The target is aminoglycoside 6-adenylyltransferase from Carnobacterium.

Target sequence: MIVGGNEMRTESEVLQQIKAFAMENDDIKVVAMNGSRVNPMVPEDSFKDYDLVFFVEKLEPYQSQKNWLTTFGDILILCEPEIDGLGEPLFADKEGYIFLVIFTDGIRMDIQLRPVSLLASYLKEDSLTKIIIDKEQRMPLKPVPNDSNYHVQRPSEELYQASCNEFWWQVLNVLKAYHRDELLVAVYYLNMTRSELIRMLSWQVGIETDFSLSLGKEHHLLQRYLPKKEWKKLLSSFDTTSRETLYESLLIIRTLFKEALRMVGNSLNYSVEDGELIVEKFLEAHCKNQNFK

Starting binder sequence: SELSLLERVLAYYKRIAEKTKNERIKNAYFRFKRAYERFREAVERGEKDALAFFLVSRSFREFVEADPQNWKLKRLFQFFLFRFNERYQ

Structure prediction before any mutation:
Amino acid sequence: MIVGGNEMRTESEVLQQIKAFAMENDDIKVVAMNGSRVNPMVPEDSFKDYDLVFFVEKLEPYQSQKNWLTTFGDILILCEPEIDGLGEPLFADKEGYIFLVIFTDGIRMDIQLRPVSLLASYLKEDSLTKIIIDKEQRMPLKPVPNDSNYHVQRPSEELYQASCNEFWWQVLNVLKAYHRDELLVAVYYLNMTRSELIRMLSWQVGIETDFSLSLGKEHHLLQRYLPKKEWKKLLSSFDTTSRETLYESLLIIRTLFKEALRMVGNSLNYSVEDGELIVEKFLEAHCKNQNFK
Amino acid sequence: SELSLLERVLAYYKRIAEKTKNERIKNAYFRFKRAYERFREAVERGEKDALAFFLVSRSFREFVEADPQNWKLKRLFQFFLFRFNERYQ
Repeated sequence: MIVGGNEMRTESEVLQQIKAFAMENDDIKVVAMNGSRVNPMVPEDSFKDYDLVFFVEKLEPYQSQKNWLTTFGDILILCEPEIDGLGEPLFADKEGYIFLVIFTDGIRMDIQLRPVSLLASYLKEDSLTKIIIDKEQRMPLKPVPNDSNYHVQRPSEELYQASCNEFWWQVLNVLKAYHRDELLVAVYYLNMTRSELIRMLSWQVGIETDFSLSLGKEHHLLQRYLPKKEWKKLLSSFDTTSRETLYESLLIIRTLFKEALRMVGNSLNYSVEDGELIVEKFLEAHCKNQNFK
Repeated sequence: SELSLLERVLAYYKRIAEKTKNERIKNAYFRFKRAYERFREAVERGEKDALAFFLVSRSFREFVEADPQNWKLKRLFQFFLFRFNERYQ
């Protein structure tokens, strides 16, 4: 891929720049990398971001003077969620800071600042972490990155039933907004129904894989594990270009959800109920009052 | 941490929720606070409680919906899901 000066930097080049910067700055004690680049279950590709953590003695010098970011290249766009005009910082004072940077060669770096005192707790909480530099040998036994903290979890029956109830509740919201011709509101609720469908499909995949896999951020790996027919139906449920396609998308989501909830419920020996009865009674009540035509 | 973010949101909006005459906003805040307390207990026990996460996420969304002009609250909710949703698949 050619961006900026004709070539995107290689991983080796980027890591060398990071290591050089860290060695030139005594305050940076440990550098870690996490995310898709350190996940052995994720295929190689040039679009993977660099998710970096700089463990430092004090965050303020790096927060107040940002020119150090240009050491890693010419900045195309910088986002700082902590100061983007939305008020109070998201992290508690001195607990962390984050820079989201895209450089002109197309590389994205998400750089966290963390106090070095939080290193041990950080590593305990994120199994997808690789140590790049440990200047003072604080970590004589370095962790091997893995995705175990991100595996799909077997749901309790209470969680399963809560998700089913949420799904049908939001189906009714879609139907109401649809009949009122409030299409933006209908799409808002449709997205909530699809989120519960994706949750149920994730449990279905979890059952089929003995809960041994992560589906990744935003379920980006779900496509790998769904039959092609079901995946195409799921994608078609995003068509909201008209009242007619929005309604068809809801029907697709309802059909897929019913199939998934039966598979999950039966496999886990949970109670399986027909939520279509809820929809039927809702529509009957409104047809009786001539609210729906 | 997910607790740290939720605690800051609750602390920042506490006085506003206690003083508001808008009962929808007040009730949504306190439902969110109760869901947070249950979630906090699970996290402090070292448990990855997906039901507790589902409930605190839903109540957070309902709090955002109760005060739709509060862009800061909406942004904090989006950030919360962005950072933590994957952990509770």

All structures and changes in binding described here are computational predictions, not experimental measurements.

## Lys48Asn and Lys72Gln

What happens when two binder lysines become neutral amides? Lys48, in a loop, hydrogen-bonds to the backbone of target Asn149 and rests against Gln153. Lys72, in helix 4, lies along target residues Leu86 to Glu88.

The calculation strongly disfavors this variant and finds no reliable pose for it. Shorter reach or lost positive charge could be responsible, at either site.

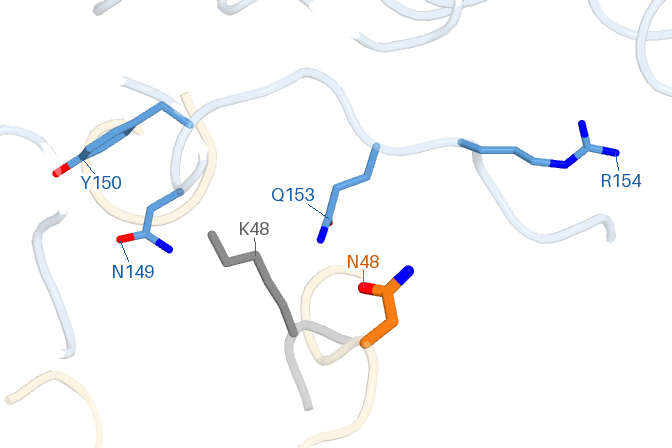
Lys48Asn on the parent's pose, with the old side chain gray, the new one orange, and target residues, including Asn149 and Gln153, blue. Here and below, any dashes link polar atoms that lie close in one sampled model; the text counts only contacts that most of the models share.

## Ser4His, Phe54Asp and Arg83Tyr

How does the binder respond to trading one aromatic ring for two elsewhere? Its Ser4 grazes target Ala92 and Glu95, while Phe54, in helix 3, packs against Leu159, Ala162, Ser163, Glu166 and Arg199. Binder Arg83 touches target Phe91 and sits near the like-charged Arg114.

The variant is a much poorer predicted binder, with no dependable placement. Asp54 is a plausible cause, since it puts a small charged group against a partly nonpolar surface.

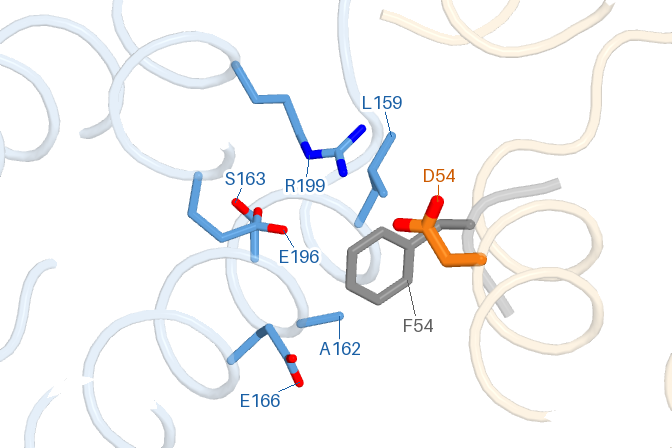
Phe54Asp on the parent's pose, near target Leu159, Ala162, Glu166 and Arg199.

## Leu5Met, Ala50Leu and Arg75Val

What do three nonpolar replacements do? Binder Leu5 just brushes target Leu90, as Ala50 does Gln153 and Leu159. Binder Arg75 forms a salt bridge with target Asp84 and packs against Leu86.

Together they are predicted to weaken binding greatly, and the binder's position becomes uncertain. Valine cannot keep the salt bridge, and leucine may be too bulky at position 50.

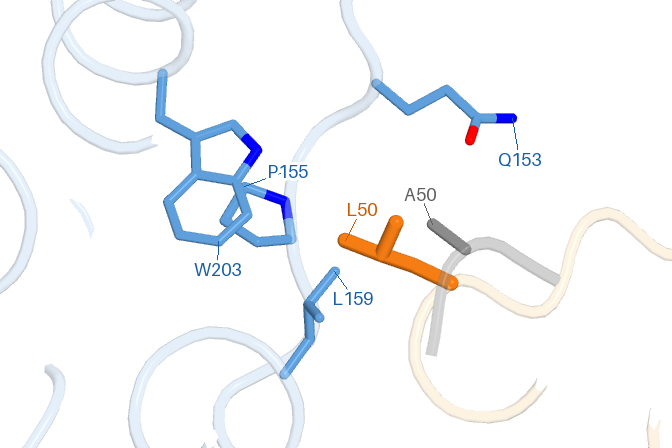
Ala50Leu on the parent's pose, beside target Gln153, Pro155, Leu159 and Trp203.

## Phe54Tyr, Glu65Met and Phe82Tyr

What follows from adding hydroxyls to two rings and removing an acid? Binder Phe54 covers the target patch around Leu159 and Ala162, and Glu65 hydrogen-bonds to target Tyr188. Binder Phe82 uses its backbone to hydrogen-bond to target Lys217.

This variant is favored by the calculation and becomes the parent. Tyr54 stays against target Leu159, Ala162 and Arg199 and gains a hydrogen bond to Glu196. Met65 packs against target Tyr188 and Met192, while Tyr82 touches Leu100 and hydrogen-bonds to Arg108 and Asp110. Elsewhere, binder Leu76 meets target Phe91, and binder Arg8 loses its bonds to the backbone of Pro89 and Leu90.

Tyrosine probably suits sites where nonpolar surface borders charged groups, and methionine suits largely nonpolar neighbors. No replacement can be credited alone.

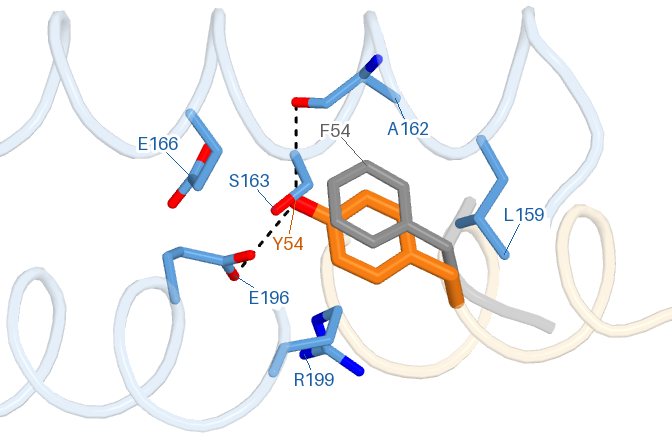
Phe54Tyr among target Leu159, Ala162, Glu196 and Arg199.

## Lys72Leu, Arg75His and Arg87Tyr

How does helix 4 fare with less positive charge? In the new parent, Lys72 packs against target Leu90, Arg75 hydrogen-bonds to the backbone of target Pro81 and Ile83, and Arg87 touches target Glu125.

Predicted binding is far weaker, and no trustworthy pose emerges. The neighboring target loops are rich in acids, so losing these long basic side chains may be costly.

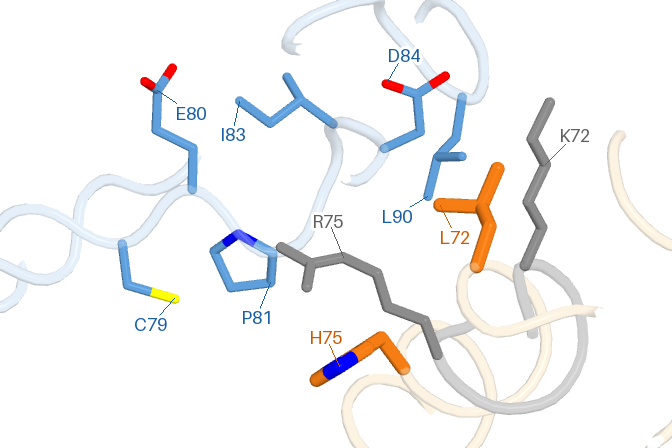
Arg75His and Lys72Leu on the parent's pose, near target Pro81, Ile83, Asp84 and Leu90.

## Met65Glu and Arg83Lys

What if position 65 returns to glutamate while an arginine becomes lysine? Binder Met65 lies against target Tyr188 and Met192. Binder Arg83 now forms a salt bridge with target Glu82, still close to Arg114.

The pair is heavily disfavored by the calculation, which cannot place the binder with confidence. Glutamate may cost nonpolar packing, but the starting design docked with it, so suspicion also falls on Lys83.

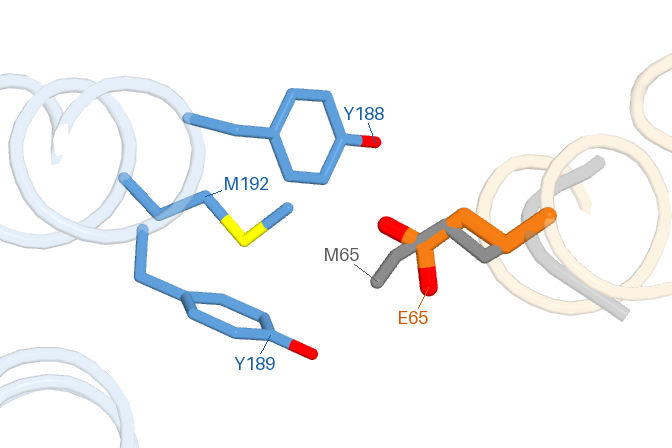
Met65Glu on the parent's pose, facing target Tyr188, Tyr189 and Met192.

## Ala11Asn and Ala50Gly

What comes of changing two alanines? Binder Ala11, in helix 1, has no lasting contact with the target, and Ala50, in helix 3, only grazes target Gln153 and Leu159.

The result is a better predicted binder, and both replacements pass into the parent. Asn11 makes no lasting contact either, and Gly50 just brushes target Leu159. Binder Tyr82 loses its bond to target Arg108, and binder Arg83 its salt bridge to Glu82. These contacts do not explain the gain.

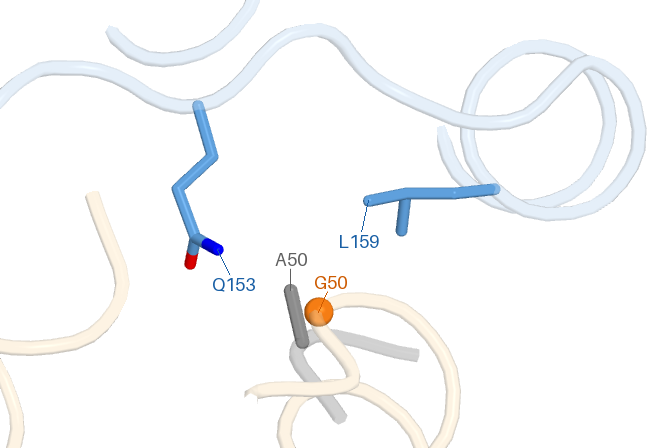
Ala50Gly next to target Gln153 and Leu159.

## Leu76Met and Glu86Lys

How does a charge reversal combine with a more flexible nonpolar residue? Binder Leu76 packs against target Phe91. Binder Glu86 nestles among target Tyr150, Gly216 and Lys217, hydrogen-bonding to the backbone of Lys217.

The variant is predicted to weaken binding sharply. The pose shifts: Met76 meets target Glu88 instead, Lys86 keeps only Tyr150, and binder Arg8 loses target Asp93. A new salt bridge from binder Lys72 to Glu88 apparently does not compensate. Lysine probably fits poorly at position 86 because it cannot accept a hydrogen bond and shares the charge of Lys217.

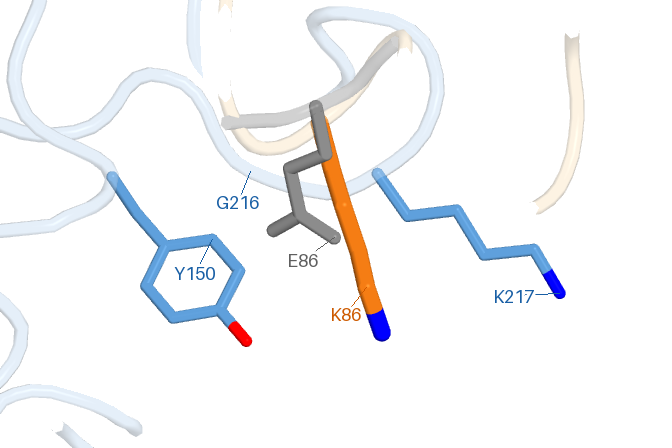
Glu86Lys with target Tyr150, Gly216 and Lys217.

## Val9Leu, Lys72Leu and Arg87Val

What is the effect of more aliphatic surface? Binder Val9 touches target Phe91, and Lys72 touches Leu90. Binder Arg87 now forms a salt bridge with target Asp126 and packs against Tyr150.

This is a far poorer predicted binder, without a credible pose. Valine cannot pair with Asp126, though Leu72, also present in an earlier disfavored variant, could contribute.

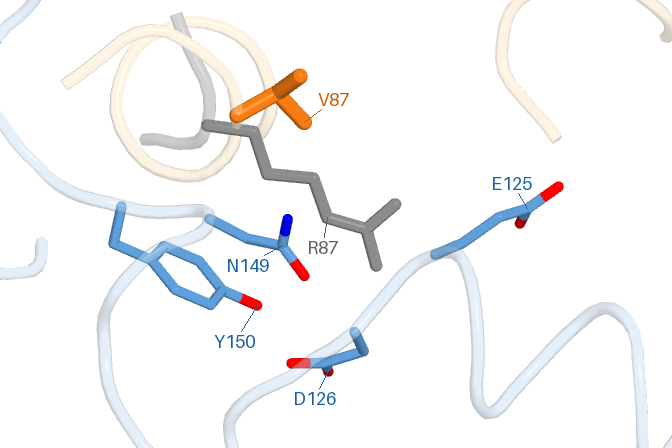
Arg87Val on the parent's pose, near target Glu125, Asp126 and Tyr150.

## Arg8Val and Arg87Phe

What happens when two arginines with similar roles turn nonpolar? Binder Arg8 pairs with target Asp93 and packs against Phe91, much as Arg87 does with Asp126 and Tyr150.

The calculation disfavors the variant by a wide margin and leaves its placement unresolved. Each arginine offers both a charged tip for an acid and a long stem for a ring, and losing that combination is a likely reason.

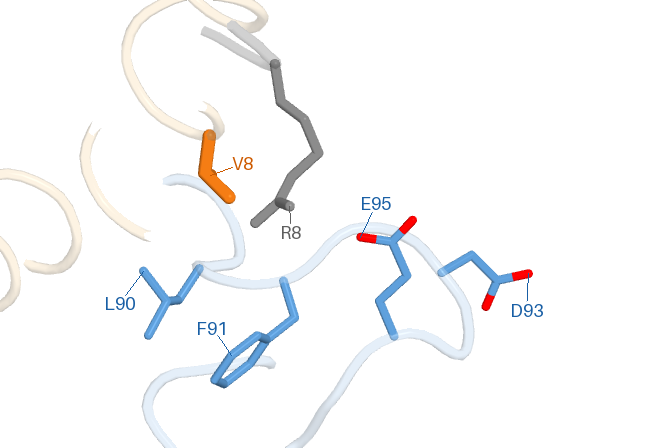
Arg8Val near target Leu90, Phe91, Asp93 and Glu95.

## Arg8Met, Arg58Asn and Arg75Lys

How do three different substitutes for arginine compare with the originals? Binder Arg8 forms a salt bridge with target Asp93, as Arg58 does with Glu166. Binder Arg75 hydrogen-bonds to the backbone of target Ile83 and packs against Asp84 and Leu90.

Binding is predicted to weaken. Met8 packs against target Phe91 and Ala92, Asn58 scarcely reaches Glu166, and Lys75 keeps only Leu90. Some packing survives, so the missing polar links probably account for the decline.

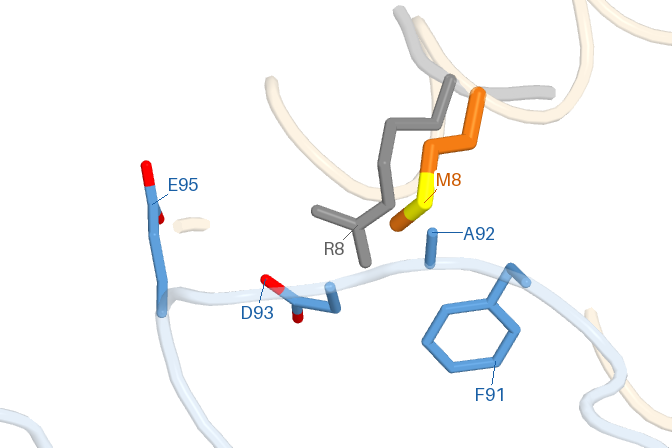
Arg8Met beside target Phe91, Ala92 and Asp93.

## Arg83Lys and Glu86Pro

What do lysine and proline do near the end of helix 4? Binder Arg83 sits near the positive target Arg114, and Glu86 hydrogen-bonds to the backbone of target Lys217.

The variant is strongly disfavored by the calculation, with no convincing pose. Proline removes the carboxylate and may distort the helix, while lysine leaves the like-charge pairing unrelieved.

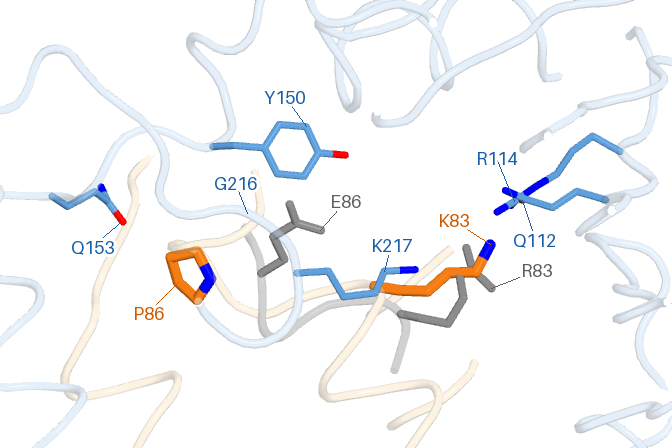
Glu86Pro and Arg83Lys on the parent's pose, near target Arg114, Tyr150, Gly216 and Lys217.

## Leu5Arg and Lys48Arg

What do two extra arginines bring? Binder Leu5 has no persistent target contact. Binder Lys48 hydrogen-bonds to the backbone of target Asn149 and also engages Gln153.

They yield a poorer predicted binder. Yet Arg5 forms salt bridges with target Glu82 and Asp93, and Arg48 adds bonds to the backbone of Ser148 and His151. Meanwhile, binder Tyr12 leaves target Phe91, and binder Phe79 leaves Ile98. That lost aromatic packing may outweigh the new polar contacts.

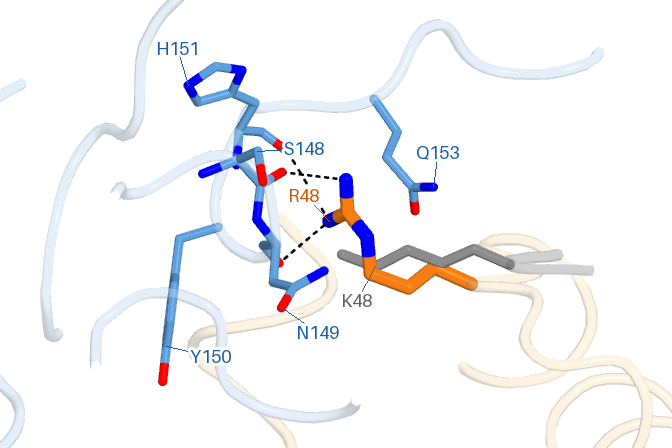
Lys48Arg alongside target Ser148, Asn149, His151 and Gln153.

## Tyr54Glu, Arg61Asn and Leu76Ile

What if helix 3 turns more acidic and a leucine becomes its isomer? Binder Tyr54 packs around target Leu159 and bonds to Glu196. Binder Arg61 pairs with target Glu166 and touches Met192, while Leu76 rests on Phe91.

These replacements are predicted to weaken binding greatly, leaving the pose in doubt. Like aspartate earlier, Glu54 gives up the ring and brings an acid near target Glu166 and Glu196, which probably repel it.

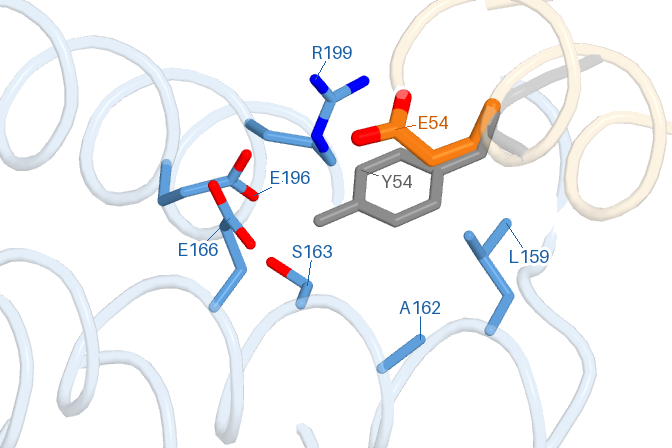
Tyr54Glu on the parent's pose, among target Leu159, Glu166, Glu196 and Arg199.

## Arg8Lys and Arg61Leu

What results when one arginine keeps its charge and another loses it? Binder Arg8 forms a salt bridge with target Asp93, and Arg61 forms one with Glu166.

The variant is a much poorer predicted binder and finds no settled pose. Leucine might still pack against target Met192 but cannot pair with Glu166. Lysine may also be an imperfect substitute at position 8.

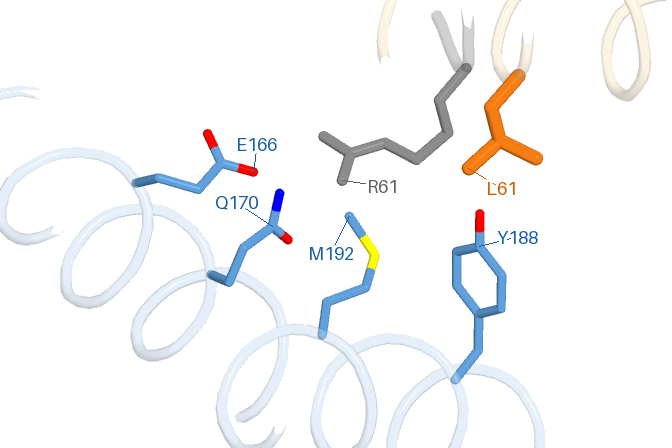
Arg61Leu on the parent's pose, near target Glu166, Gln170, Tyr188 and Met192.

## The design and its target

The best design carries Ala11Asn, Ala50Gly, Phe54Tyr, Glu65Met and Phe82Tyr. It is a far better predicted binder than the start, with a confidently modelled interface.

Final binder sequence: SELSLLERVLNYYKRIAEKTKNERIKNAYFRFKRAYERFREAVERGEKDGLAFYLVSRSFREFVMADPQNWKLKRLFQFFLYRFNERYQ

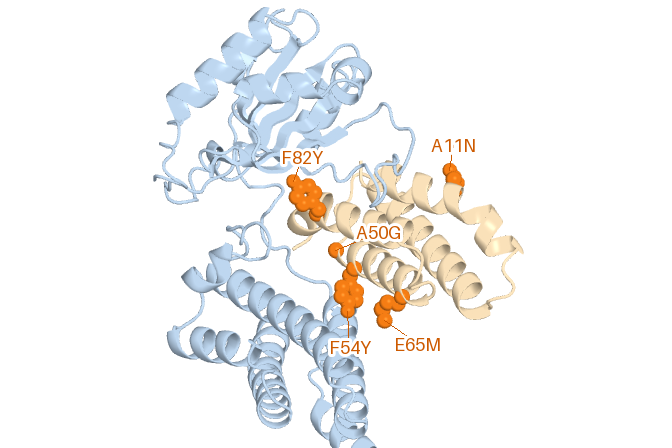
The final complex, with the target pale blue, the binder pale orange, and side chains that differ from the start as orange spheres.

Because replacements always came in groups, preferences at single positions are inferences. On binder helix 3, the predictions favor tyrosine at 54 for target Leu159, Ala162 and Glu196, and methionine at 65 for Tyr188. They also favor a small residue at 50 and arginines at 58 and 61 for target Glu166.

On helices 1 and 4, they favor keeping Val9, Tyr12 and Leu76 around target Phe91, with Phe79 against Ile98. Binder Arg8, Arg75 and Arg87 meet target Asp93, the Ile83 backbone and Asp126, respectively. Binder Tyr82 bonds to target Asp110, and Glu86 to the Lys217 backbone. The favored designs also retain Lys48, Lys72 and Arg83.

The predictions argue against acids at 54, lysine or proline at 86, replacing the interface arginines even with lysine, and adding polar contacts at the expense of aromatic packing.